Side-chain swaps in a nanobody against a tRNA methyltransferase

The target was tRNA (guanosine(18)-2'-O)-methyltransferase from Bacteroidota, or possibly one domain of it.

Target sequence: MDDRELLDRLGAFITPHKRALFDRLAPQRTRHVTVVLEDLYQAHNASAVLRTCDLLGIQEVHAIEAHNRFTANKEIALGSDKWATVHRYAGPDGALACIGALRASGHRIVATTPHAEAWTPEDVPIDRPIAFCFGTELHGLSDTLLGSCDGTLRIPMHGFTESYNISVSAAIVLYTVMTRLRRSTVAWQPDEATITALKLQWTRAALHDATAIEQRLRTGAP

Starting nanobody, numbered sequentially along the chain: QVQLQESGGGLVQPGGSLRLSCAASGRIFNVIAVSWFRQAPGKEREFVATAEWEDGRTFYADSVQGRFTVSRDNAKNTVYLQMNSLKPEDTAVYYCAILRRLSESLPKLYWGQGTQVTVSS

A model of the two together, with the target as the first chain:
């Protein structure tokens, strides 16, 4: 059973309203822009960034859990993580695994920084897929992640404080970049196979018993 | 599990070439990509190059673009890193790594032992 046929059959178990919502939203999502959240163990910051990504149509989020005890990530804002695709990179090699995954998908990796000699949200290149990395205010981004980035990005600032709160930084960067992207000729929209996969993901998330239903559909059971 | 064995490192003059090999054995399934990383003394391990497993697309760090090439011999389960126009700043231990998907959202990296590359000026 291919994904299109599975979606048609599984979709019969959700409301027409929700099915129409998925049809409207799926073409508006993008994998061209993604985010990396390194060691964000403060739930409110992680939740705020996830909600920003969801509202802007950024489908994928990469969470680096550099220490094995970083479990706060499992309770990222319920509504946001229900529809988002969150990739988790646990353990001491988490940053390198995340870098490897982003390279395999062709993403430019851009670190946010308060320092000079950086792109701004207005001038960062968006012609290729791009990932924006956000670390904590206390520790910033790891030397490992910084050592493998393709460039840095700074929000121009004219105040006494040296940086925004991380969730505010993400909102400014992502809104600016997404606005530029949607106005551009870049092929940011998902193809039909990706749209089908997203709708399946969301349909499964909307169903209490999705696994049992899929098993019955695959075996031909009524 | 997956076992990775690098070879081909050594001492080379600036402008020279080396070819690194990474032989993979064991359970090679659910692979996302095979990548090369390097670590110079006193520095963090950094990305060098990758080959996507299914379609073979390659991506390179800016510092090596145009000088390094990744290729794969599927019959031998071996990945190569051809390094041309080598510079002293390329001196590092080079690691082969395989990125596997343990579940749909749980990628994990598996390492080889590393091979030393030294570019003497």

All structures and outcomes described here were computed, and none was measured.

Mutant 1 made two swaps in the nanobody, E52V in CDR2 and S105T in CDR3. E52 had grazed target A104, while S105 had hydrogen-bonded to the backbones of target V86 and R88. The modelled interaction got stronger, and this became the working design. V52 packed on A104. T105 kept only the backbone bond to R88 but lay against target V86 and H87, and binder L106 lost its packing on R88. Valine plausibly suited the nonpolar alanine better than glutamate did, although neither swap was tested alone.

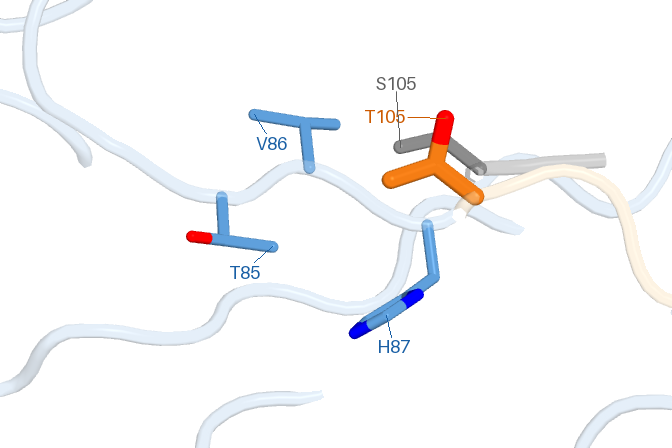
S105T beside target T85, V86 and H87, with the old side chain gray, the new one orange and target residues blue. The close-ups each come from a single predicted structure, whose polar contacts are dashed; the text goes by what most predictions agree on, which may be fewer bonds.

Mutant 2 combined I32N in CDR1 with T50S in CDR2. I32 had brushed target A104, and T50 had packed on target R103. By the model, this mutant was less likely to bind, and it was dropped. N32 made no lasting contact, and S50 only skimmed R103 and A104. Both swaps removed nonpolar surface, so either could have loosened the fit.

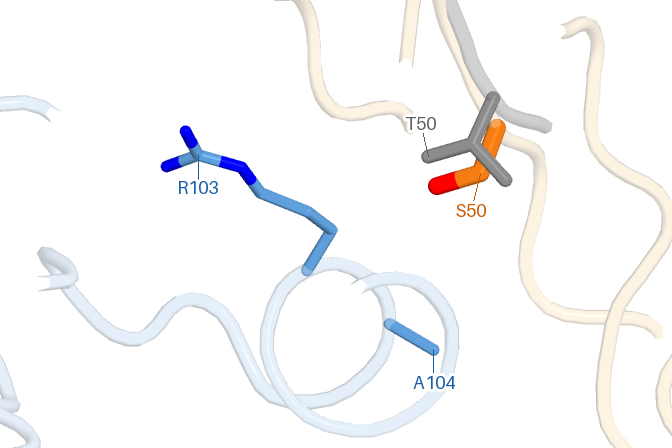
T50S with target R103 and A104.

Mutant 3 carried R101Y and L102V, at two CDR3 positions that had no steady hold on the target. The pair strengthened the modelled interaction and entered the working design. Y101 just reached target H87, and V102 stayed out of contact. Binder L106 regained its packing on target R88, while T105 came away from target V86. These small shifts did not clearly explain the gain.

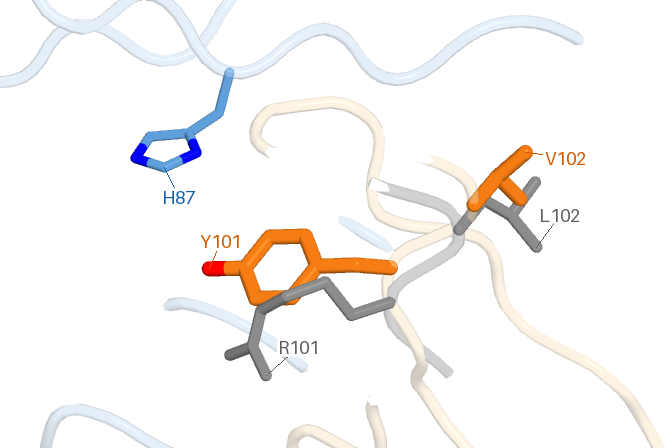
R101Y and L102V with target H87.

Mutant 4 introduced R57N and F59M in CDR2. R57 had lightly touched target A104, and F59 had covered target R103, A104 and G106. The predicted chance of binding hardly moved, so the working design stood. N57 lost touch with the target, while M59 retained R103 and G106. A flexible nonpolar chain could apparently stand in for the ring.

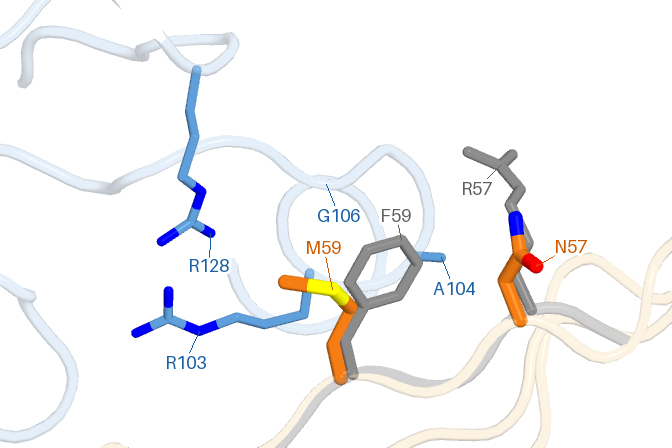
F59M and R57N with target R103, A104, G106 and R128.

Mutant 5 had the single CDR3 swap L109T, replacing a leucine that rested on L96 and A97 of a target helix. The modelled interaction became far weaker, and the swap was discarded. No reliable binding arrangement emerged, so new contacts could not be assigned. The shorter, more polar threonine probably failed to cover this hydrophobic patch.

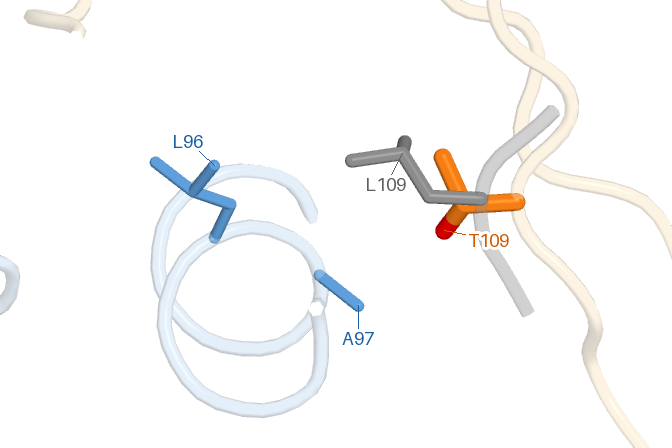
L109T laid onto the earlier design's pose, with target L96 and A97.

Mutant 6 paired V52Y with T105P. V52 had sat against target A104, while T105 had packed on target H87 and shared a backbone hydrogen bond with target R88. This mutant was much less likely to bind, by the model, and was not kept. Its position on the target could not be predicted with confidence. Tyrosine may have crowded the helix, or proline, which lacks an amide hydrogen, may have disrupted the backbone pairing.

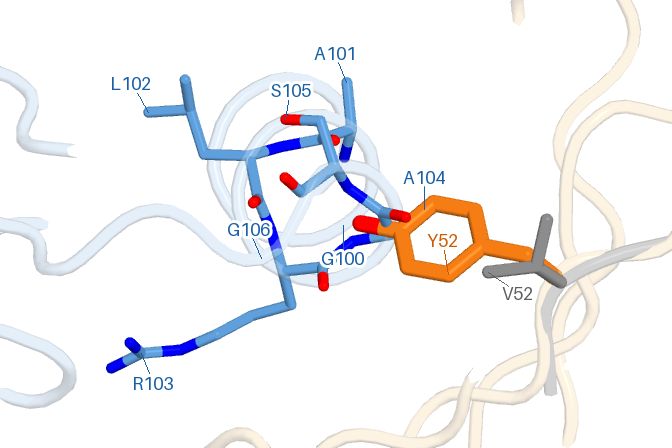
V52Y laid onto the earlier design's pose, with target residues G100 through G106.

Mutant 7 tested Y101K, at a CDR3 tyrosine with only a glancing contact to target H87. The modelled interaction stayed about as strong, and Y101 was retained. K101 had no steady partner, and binder T105 again packed on target V86. The ring thus seemed dispensable, and a positive charge here seemed harmless.

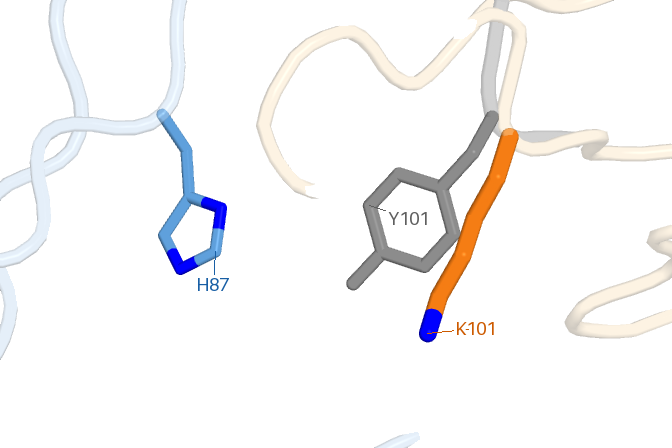
Y101K with target H87.

Mutant 8 made the CDR3 swap P107H, where proline had packed on Y89 of a target strand. By the model, binding was about as likely as before, and the swap was not adopted. H107 packed on target H87 and Y89, hydrogen-bonded to H87 and formed a backbone bond with R88. Binder T50 also reached target A104. The cost of taking a polar ring out of water may have offset these additions.

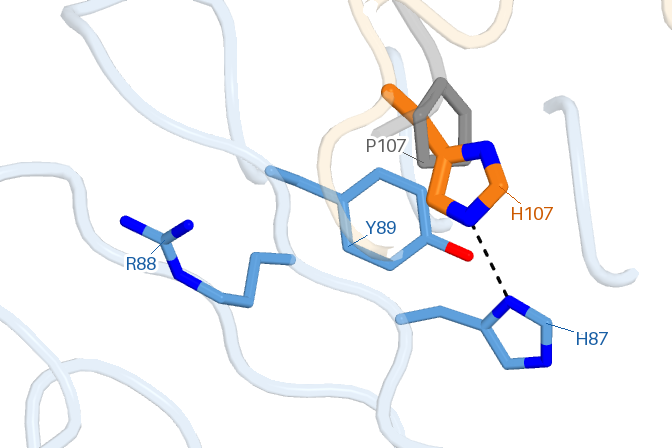
P107H with target H87, R88 and Y89.

Mutant 9 combined T105Y with P107H. T105 had contacted target H87 and the R88 backbone, and P107 had rested on target Y89. Neither the modelled strength nor the working design changed appreciably. Y105 preserved the threonine's contacts and extended to target T85, while H107 behaved as in mutant 8. Position 105 evidently had room for a large side chain, perhaps because its main contribution came through the backbone.

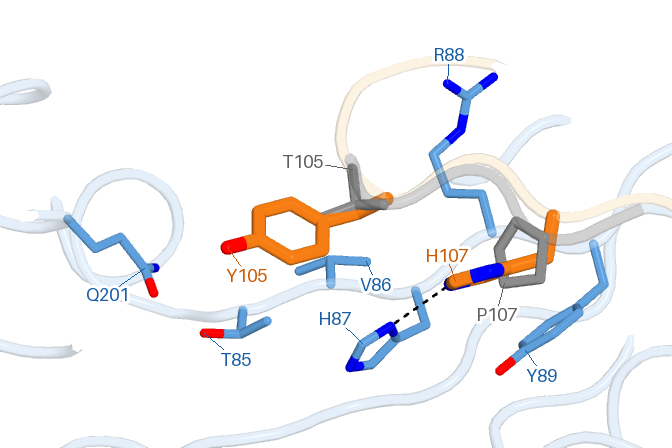
T105Y and P107H with target T85, V86, H87, R88, Y89 and Q201.

Mutant 10 carried V52M and F59R in CDR2. Both old residues had packed on target A104, and F59 also on target R103 and G106. The modelled interaction weakened sharply, and the pair was rejected. M52 still met A104, while R59 kept only R103 and G106. Losing A104 was an unlikely explanation, since M59 had also lost it without evident harm. Repulsion between R59 and target R103, or the greater length of M52, was more plausible.

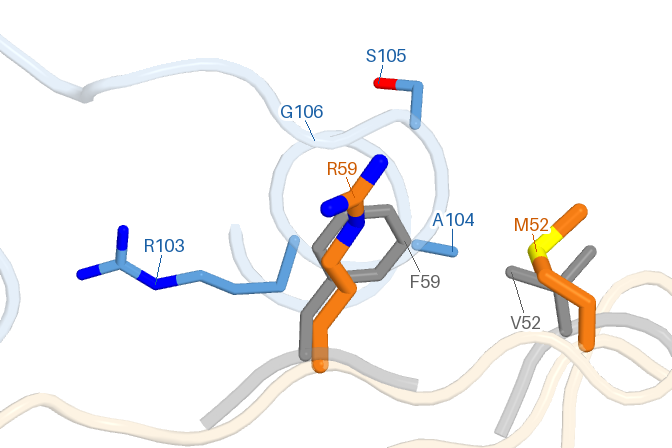
F59R and V52M with target R103, A104, S105 and G106.

Mutant 11 changed one CDR3 residue, L99M, where leucine had lain across target A97, G100 and A101. The model made this mutant far less likely to bind, so leucine stayed. M99 touched the same three residues, leaving the loss unexplained by contacts alone. Branched leucine may have fitted this shallow helix face more snugly than flexible methionine.

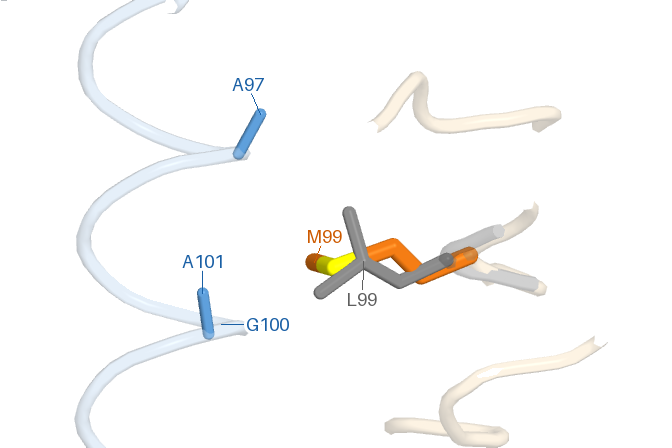
L99M with target A97, G100 and A101.

Mutant 12 made the swap P107I, at the proline that packed on target Y89. The result was more likely to bind, by the model, and became the working design. I107 packed on target H87 and Y89 and gained a backbone hydrogen bond to R88. H107 had made that bond too, without benefit, so the advantage probably involved isoleucine's nonpolar side chain and its preference for a strand conformation.

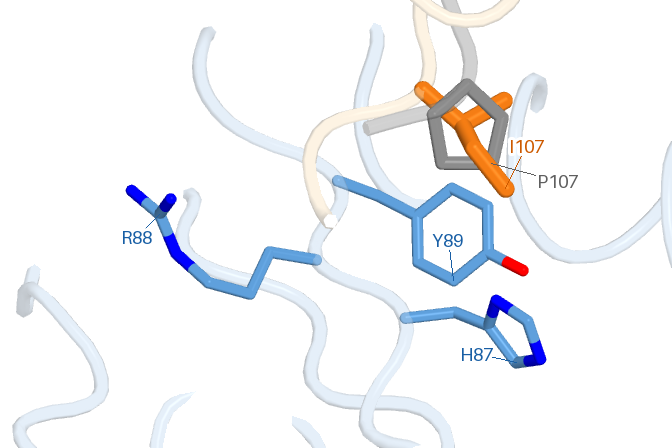
P107I with target H87, R88 and Y89.

Mutant 13 put L99F and L106W into CDR3. L99 had covered target A97, G100 and A101, and L106 had lain on target R88 and A90. A much weaker modelled interaction followed, and both leucines were kept. F99 lost A101, W106 additionally reached target E65, and binder framework residue F47 parted from target I99. Given mutant 11, a poor fit at position 99 was a likely cause, though the tryptophan could also have contributed.

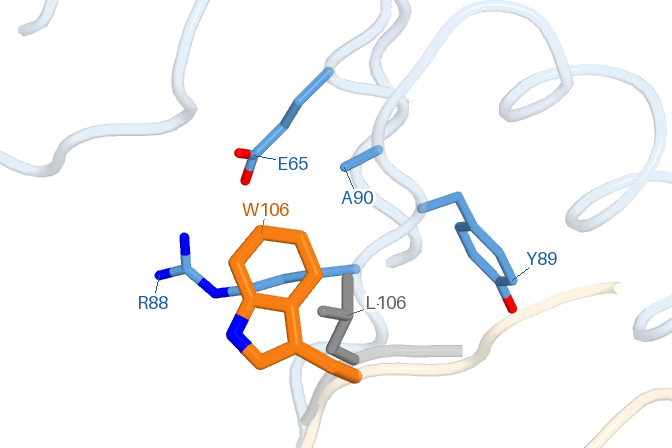
L106W with target E65, R88, Y89 and A90.

Mutant 14 tested T50Y, at the CDR2 threonine packed against target R103. Binding became less likely, by the model, and the swap was set aside. Y50 packed on target G100 and R103 and hydrogen-bonded to the G100 backbone, while binder R57 bonded to the target A104 backbone. In the framework, however, E44 lost its hydrogen bond to target T144 and moved away from the like-charged D143, and R45 left target L96. The bulky ring may have tilted the nanobody, trading distant contacts for local ones.

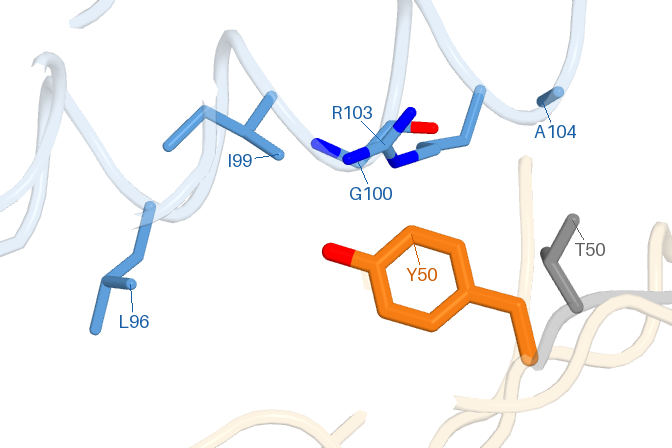
T50Y with target L96, I99, G100, R103 and A104.

Mutant 15 introduced L106T in CDR3, where leucine had packed on target R88 and A90. The modelled interaction was essentially unchanged, and the working design remained as it was. T106 merely brushed R88, suggesting that the leucine's packing contributed little.

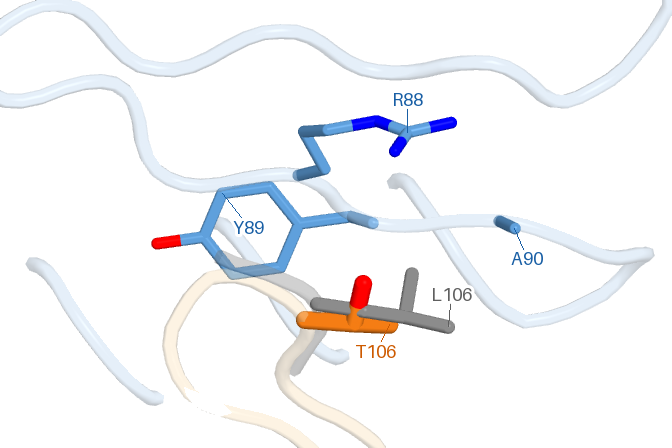
L106T with target R88, Y89 and A90.

The best design overall was mutant 12, which carried E52V, R101Y, L102V, S105T and P107I. Its interface was predicted with confidence, and by the model it was far more likely to bind than the starting nanobody.

Final sequence: QVQLQESGGGLVQPGGSLRLSCAASGRIFNVIAVSWFRQAPGKEREFVATAVWEDGRTFYADSVQGRFTVSRDNAKNTVYLQMNSLKPEDTAVYYCAILRYVSETLIKLYWGQGTQVTVSS

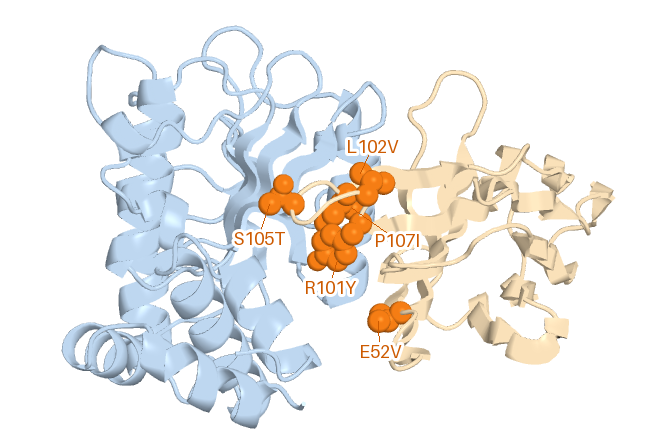
The final complex, with the target pale blue, the nanobody pale orange and side chains that differ from the start as orange spheres.

Overall, the predictions favored close nonpolar packing along the target helix from L96 to A104. Leucine was preferred at binder positions 99 and 109, where single swaps were very costly. Threonine at 50 outperformed tyrosine and, in a double mutant, serine. Compact valine at 52 and a nonpolar residue at 59 accompanied the better designs. Framework residues F37, R45, F47 and W111 also lined this helix but were never varied.

At the target strand from H87 to Y89, the predictions favored backbone pairing with R88 through binder positions 105 and 107, with a branched hydrophobic side chain at 107. Position 101 tolerated lysine, 105 tyrosine and 106 threonine. The changes to avoid were replacing L99 or L109 and adding bulk at 50. Larger residues at 52, arginine at 59 and proline at 105 were also suspect, although each was tested only alongside another swap.